Designing a minibinder for a Gcp-like protein from Pelagibacter

The target sequence, from a Pelagibacter Gcp-like domain-containing protein: MTNLVIDAASDKIFFSIIKDSKSYTTEHSNSRENFDKLVKLLNKFLSEKDTNINQIKKIYINRGPGKFSSLRTSISIAKALSLANRIELVGFTSMDIKNINDYKKLIELDNEDKLTKDLINPVYSS

The starting binder, 66 residues long: SEEEEALEAELDEKDGLTAEQLKIMEEYDTRKLREQVDAVFSPEQAEEYVAAFKATNKELLELALQ

Co-folded model of the target and the binder:
């Protein structure tokens, strides 16, 4: 079972794959150039981990708090992935993970029904 | 483009955008996404992806103007 994390709420863009109790995380600078090629960067990450998008069961998307530009683009891409590939989309916020990039806890929270599944709206910061 | 970057900065500061500026940003975002997906996906997958992205991005842009 493989889950994907997309987290652009902070000063970096993170992608993570959670597989068999292990996580593999990559980071990119939070820049307009990287947002303009976010899908290419994600596809490259999946390929490097020998993972096809069709193997992804759920996408976890960070709703914020964060800059609107970062959240808008990342949420839109995550939703498009979800709809186009029939993948469940689940929202979280930075407060749901207490340690930097400790994304494995999202699985526990999701199993406890503590995450948002139906309405993915951004939480803005100033 | 420099115009799109300036519009995004205004949106992050929540100074607000006109409907015309918002349309410019939406069209730019869609163009950049299509370039990416056309390089990665079949034409049929790309169209489905772009349609889903456009709808979501437009909704989120409009929410920011409330």
């Amino acid at each position: 079972m493989t889950n994907l994390v997309i987290d652009a709420a902070s000063d970096k863009i993170f992608f993570s794959i959670i597989k068999d109790s292990k996580s593999y995380t990559t980071e990119h600078s939070n820049s307009r150039e990287n947002f303009d090629k976010l899908v290419k960067l994600l596809n490259k990450f999946l390929s490097e981990k020998d993972t096809n998008i069709n193997q992804i069961k759920k996408i976890y998307i960070n709703r914020g708090p964060g800059k609107f530009s970062s959240l808008r683009t990342s949420i839109s891409i995550a939703k498009a992935l979800s709809l186009a590939n029939r993948i469940e989309l689940v929202g979280f916020t930075s407060m749901d993970i207490k340690n930097i990039n400790d994304y494995k806890k999202l699985i526990e929270l999701d199993n406890e029904d503590k995450l948002t599944k139906d309405l993915i709206n951004p939480v803005y910061s100033s | 483009s420099e115009e799109e970057e300036a519009l995004e900065a205004e949106l992050d500061e929540k100074d607000g955008l006109t409907a015309e500026q918002l349309k410019i940003m939406e069209e730019y975002d869609t163009r950049k996404l299509r370039e990416q997906v056309d390089a990665v996906f079949s034409p049929e997958q790309a169209e489905e992806y772009v349609a889903a992205f456009k709808a979501t991005n437009k909704e989120l842009l409009e929410l920011a103007l409330q």

The site is mostly helical. Binder helix 1 lies by the target's Arg32, Phe68 and Ser69, helix 2 meets the target from Asp36 to Asn43, and helix 3 runs along it from Arg72 to Ala84. All structures and changes in binding described here come from computation, not measurement.

What happens with V40L, in binder helix 2?

Result: The mutation is predicted to boost binding. Valine touches only the target's Asn43, whereas leucine also reaches its Val39 and Lys40, probably burying more nonpolar surface. Elsewhere, binder Leu17 and Met25 replace Leu11 against target Phe68. V40L is kept.

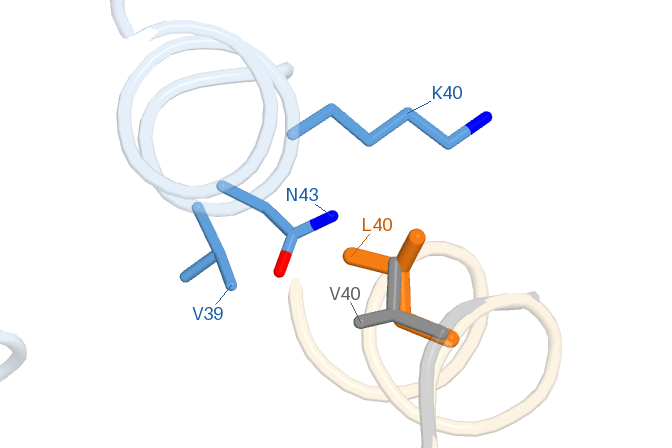
V40L, with the old side chain gray, the new one orange, and target Val39, Lys40 and Asn43 blue. In every panel, a dashed line is a polar contact in that particular model; some don't hold up in repeat predictions, and the text doesn't count them.

Does reversing a charge in helix 3 with E48K matter?

Result: Predicted binding is essentially unchanged. Lysine rests on target Ala84, which glutamate only grazes, but alanine offers no charge to favor either. The binder retains Glu48.

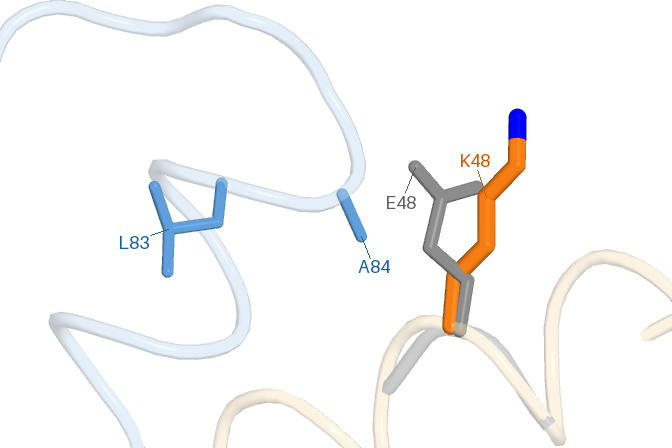
E48K beside target Leu83 and Ala84.

What about lengthening an amide side chain with N57Q?

Result: The predicted effect is positive. Glutamine preserves asparagine's hydrogen bond to target Arg72 and adds a hydrogen bond and packing with target Ser76. Its extra methylene seems to bring both partners within reach. N57Q is carried forward.

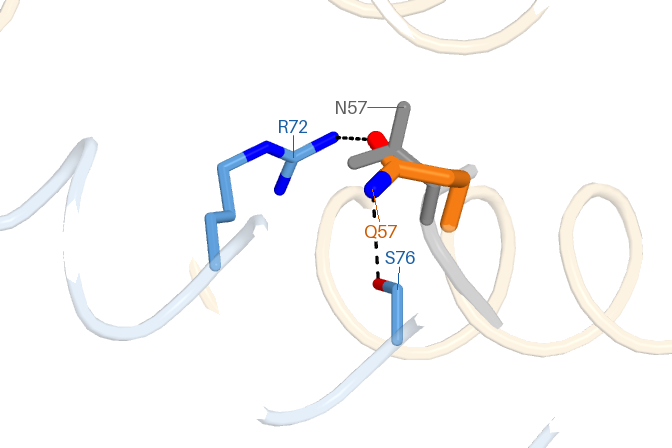
N57Q with target Arg72 and Ser76.

How does L63A, near the binder's end, fare?

Result: It is predicted to be harmful and is dropped. Leucine brushes target Ile120, Asn121 and Pro122, while alanine makes no lasting contact, so even that light touch may contribute.

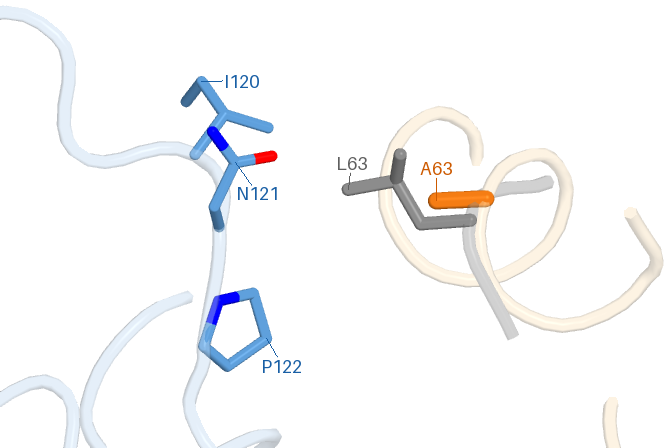
L63A near target Ile120, Asn121 and Pro122.

And a larger residue at the same position, L63Y?

Result: Predicted binding is reduced. Tyrosine lies against target Asn121 and Pro122 more firmly than leucine does, so contacts alone do not explain the loss. The binder keeps Leu63.

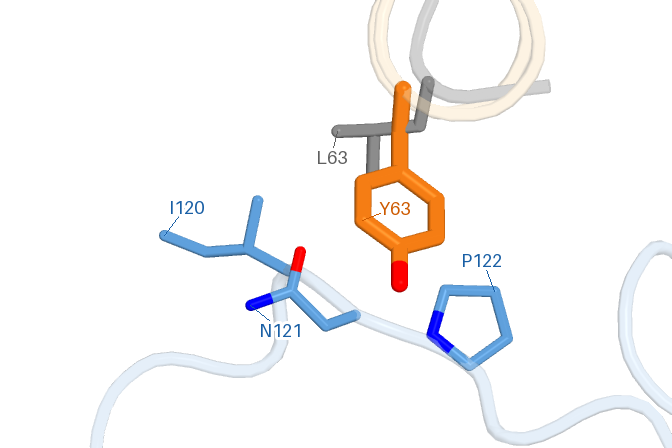
L63Y near target Ile120, Asn121 and Pro122.

What does Q36R do in helix 2?

Result: It is predicted to diminish binding greatly. Binder Gln36 hydrogen-bonds to the backbone of target Asp36, Leu38, Val39 and Lys40, and with arginine the binder cannot be placed reliably. An amide both donates and accepts hydrogen bonds, a role the longer, donor-only arginine side chain probably cannot fill. The glutamine stays.

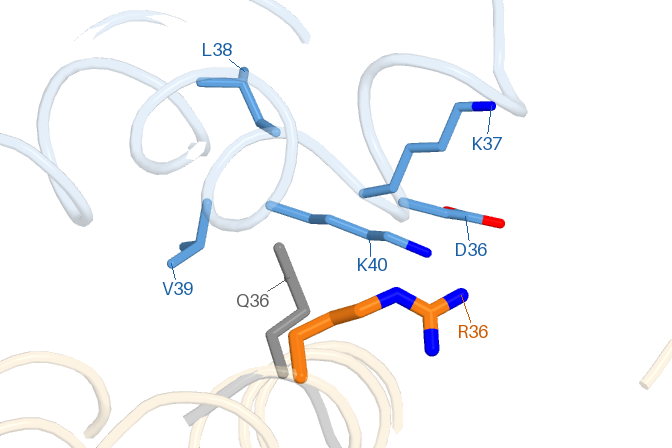
Q36R with the target stretch from Asp36 to Lys40.

Does D12S, in helix 1, make a difference?

Result: It is predicted to be harmless, with no gain. The hydrogen bond to target Ser69 disappears, but binder Leu7 now meets target Arg32 and binder Glu10 meets target Phe68 and Ser69, perhaps compensating. The mutation is not adopted.

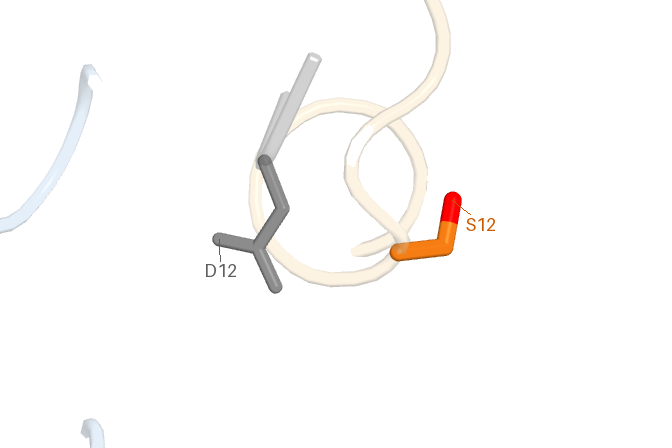
D12S, with the old binder overlaid on the new pose.

How do E8D, L11R and A52S act together?

Result: The predicted effect is neutral. Binder Asp8 preserves the salt bridge to target Arg32, Arg11 gives up only a faint contact with target Phe68, and Ser52 sits on target Ala80 and Leu83 as alanine does. The best design so far stands.

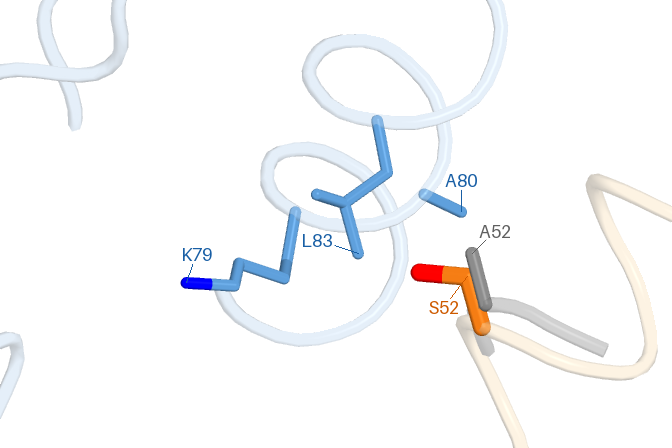
A52S against target Lys79, Ala80 and Leu83.

What follows from combining L17H, Y49R and F53K?

Result: The predicted effect is strongly negative, and no dependable model of the complex emerges. Beforehand, binder Leu17 touches target Phe68, Tyr49 covers target Ala80, Leu81 and Ala84, and Phe53 lies on target Ser76 and Ile77. Burying charges on this largely nonpolar surface is probably costly, though no single mutation can be blamed. All are discarded.

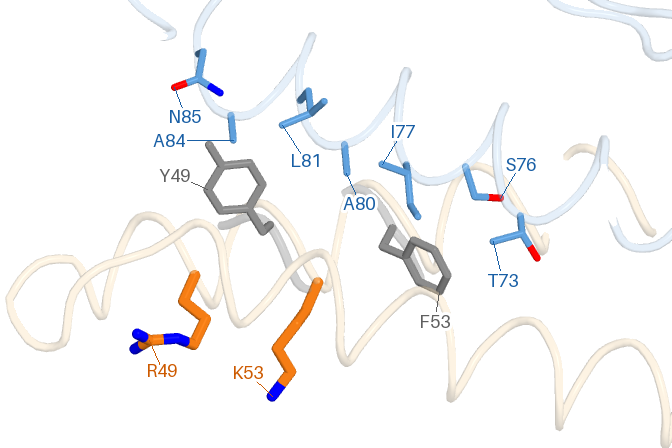
Y49R and F53K, overlaid on the earlier design's pose, with target residues including Ser76, Ile77, Ala80 and Ala84.

What if binder position 40 takes an acid, with L40D?

Result: Predicted binding is sharply reduced. Leucine fits against target Val39, Lys40 and Asn43, but aspartate loses the first and only skims the others. Binder Leu17, Leu22 and Met25 also leave target Phe68. Despite the nearby lysine, this spot appears to prefer nonpolar bulk, and leucine remains.

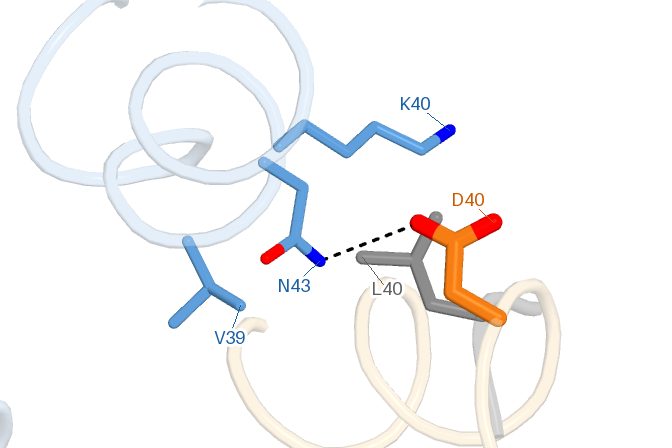
L40D with target Val39, Lys40 and Asn43.

How does the charge reversal E8K play out?

Result: Predicted binding stays about the same. Glutamate pairs with target Arg32, whereas lysine pairs with target Asp36, so one salt bridge seems to substitute for another. The variant is set aside.

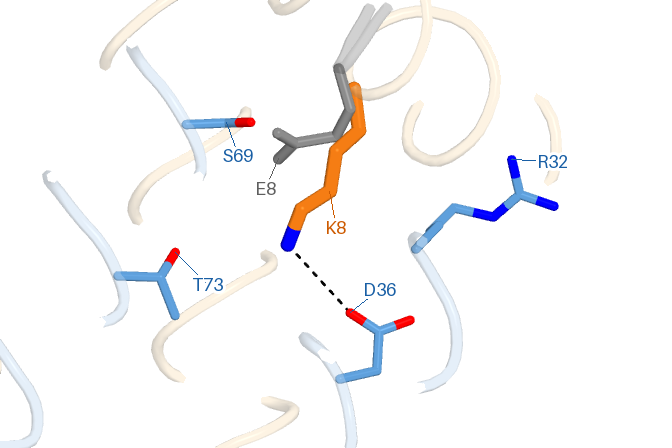
E8K among target Arg32, Asp36, Ser69 and Thr73.

What comes of pairing Y49I with L61S in helix 3?

Result: The pair is predicted to boost binding greatly. Binder Ile49 still touches target Ala84 but gives up tyrosine's contacts with target Ala80, Leu81 and Asn85. Binder Ser61 hydrogen-bonds to target Arg72, which leucine hardly reaches. The new bond, an easier fit for the smaller residue at 49, or both may be responsible. This becomes the best design so far.

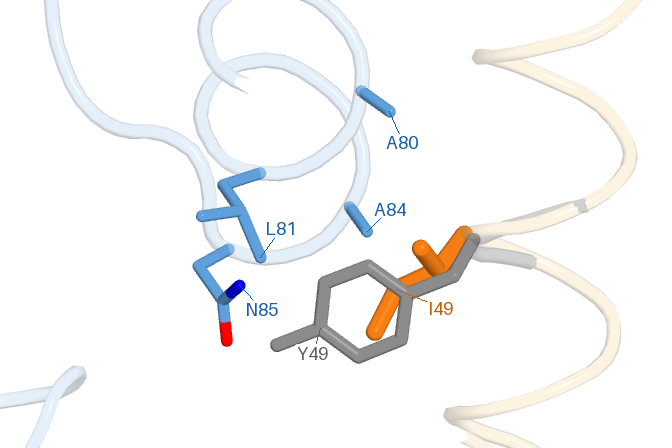
Y49I with target Ala80, Leu81, Ala84 and Asn85.

And E48W together with F53V?

Result: This variant is predicted to be very harmful and is rejected. Binder Trp48 loses glutamate's contact with target Ala84, Val53 keeps target Ser76 but misses Ile77, and binder Ala52 parts from target Leu83. Removing the phenyl ring plausibly leaves a gap, although tryptophan may share the blame.

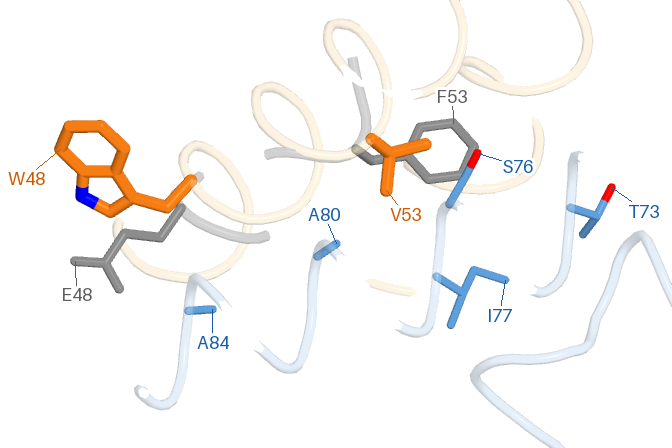
F53V and E48W with target residues including Ser76, Ile77 and Ala84.

Does K14V, in a binder loop, change anything?

Result: Predicted binding is about level. Lysine lies against target Tyr124 and valine finds no steady partner, suggesting that this contact is worth little. The mutation is not retained.

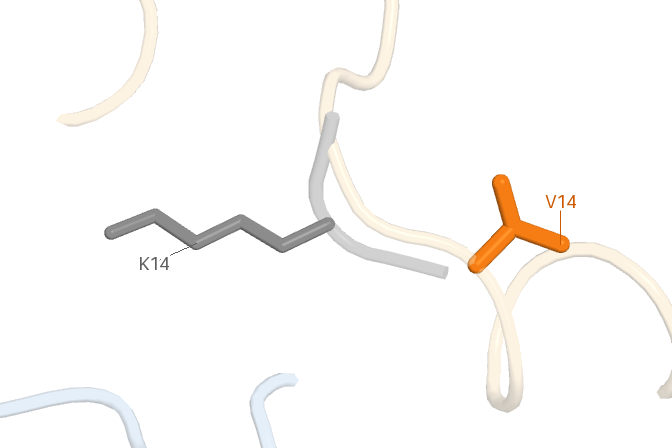
K14V, with the old binder superimposed on the new pose.

What is the effect of adding a branch with A52T?

Result: It is predicted to be harmless but no improvement. Threonine maintains the packing on target Ala80 and Leu83 and adds target Lys79. As with serine, a small polar residue seems acceptable here. The binder keeps Ala52.

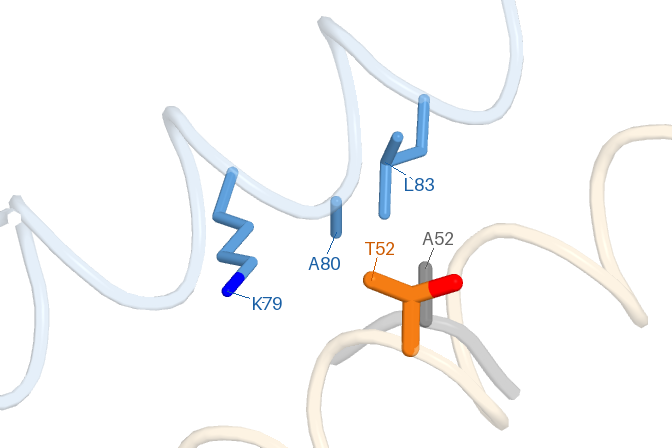
A52T against target Lys79, Ala80 and Leu83.

How does a variant with E8L, D12E and M25K compare?

Result: It is predicted to diminish binding. Binder Leu8 only grazes target Arg32, while Glu12 trades hydrogen bonds with target Ser69 for a salt bridge to that arginine. Binder Lys25 loses methionine's packing on target Phe68 and Arg72. Since other mutations at 8 and 12 are tolerated, M25K is a reasonable suspect, but it is not tested alone. None is kept.

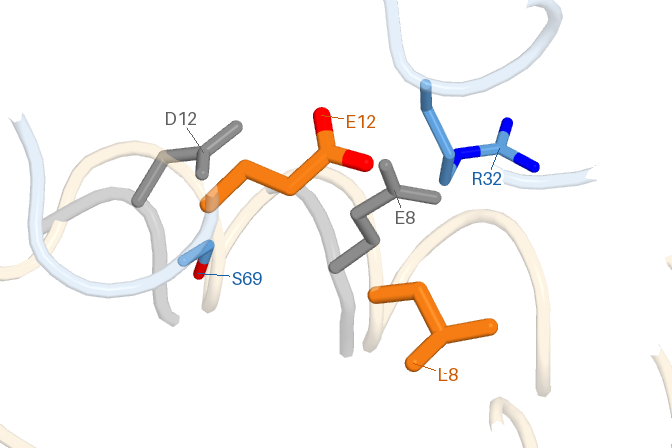
D12E and E8L near target Arg32 and Ser69, with the old binder overlaid on the new pose.

What do L22D and L33I bring to helix 2?

Result: The predicted effect is large and negative, so both are dropped. Binder Asp22 gains a salt bridge to target Arg72, and Ile33 sits closer to target Val39 and Ile77 than leucine does. However, binder residues 22 and 25 both lose target Phe68. Uncovering that ring may outweigh the gains, though the mutations' effects cannot be separated.

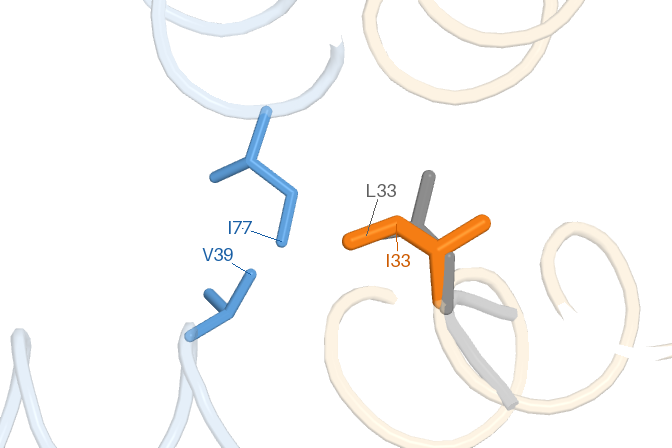
L33I between target Val39 and Ile77.

What happens when E8I, E48K and T56V are combined?

Result: The combination is predicted to be helpful and is kept. Each position holds its partners: binder Ile8 on target Arg32, Lys48 on target Ala84, and Val56 on target Ser76 and Lys79. Binder Asp12 gains a salt bridge to target Arg32, and binder Gln45 a hydrogen bond to the backbone of target Ala84. Replacing threonine's hydroxyl with a methyl may make burial easier, but the credit belongs to the group.

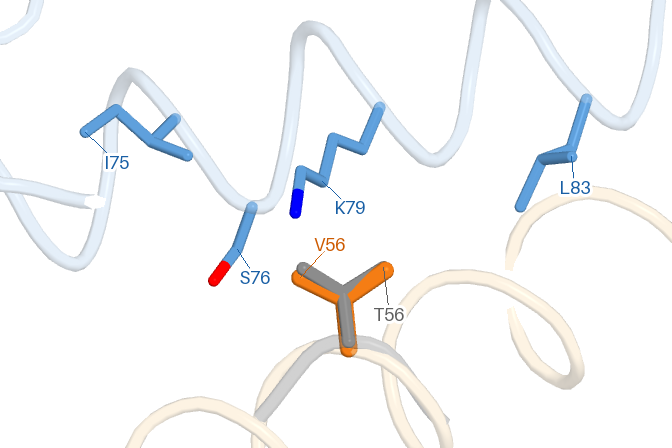
T56V with target Ile75, Ser76, Lys79 and Leu83.

The best design overall carries E8I, V40L, E48K, Y49I, T56V, N57Q and L61S. Its predicted binding is greatly improved over the start, and its interface is modelled with confidence.

Its sequence is: SEEEEALIAELDEKDGLTAEQLKIMEEYDTRKLREQVDALFSPEQAEKIVAAFKAVQKELSELALQ

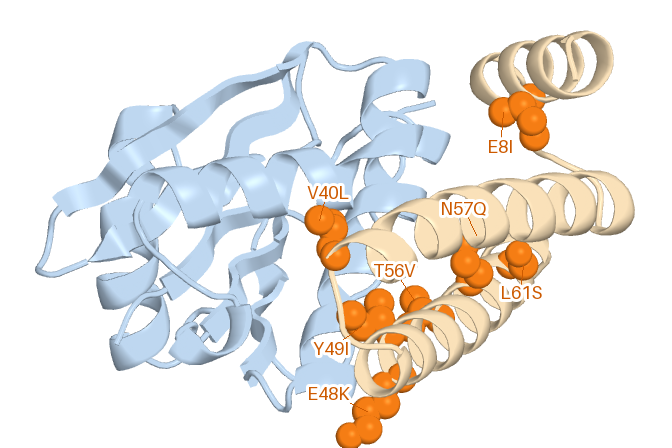
The final complex, with the target pale blue, the binder pale orange, and side chains that differ from the start as orange spheres.

What, then, does this target want? On binder helix 2, the predictions favor glutamine at 36, hydrogen-bonded to the target backbone, and leucine at 40, covering target Val39, Lys40 and Asn43. Arginine at the first position and aspartate at the second are each predicted to be very harmful. The predictions also favor nonpolar residues at binder positions 17, 22 and 25 around target Phe68, though that evidence comes from combined mutations.

On binder helix 3, they favor a nonpolar face of Ile49, Phe53 and Val56 with a small residue at 52, followed by polar Gln57 and Ser61, which hydrogen-bond to target Arg72. Among these, only Gln57 has a benefit shown in isolation. At binder position 63, leucine is preferred to alanine or tyrosine.

Binder positions 8, 12, 14 and 48 each tolerate the single mutations tried, including charge reversals at 8 and 48. What the predictions argue against is putting charge on the nonpolar contact surfaces, or giving up hydrophobic packing in exchange for a salt bridge.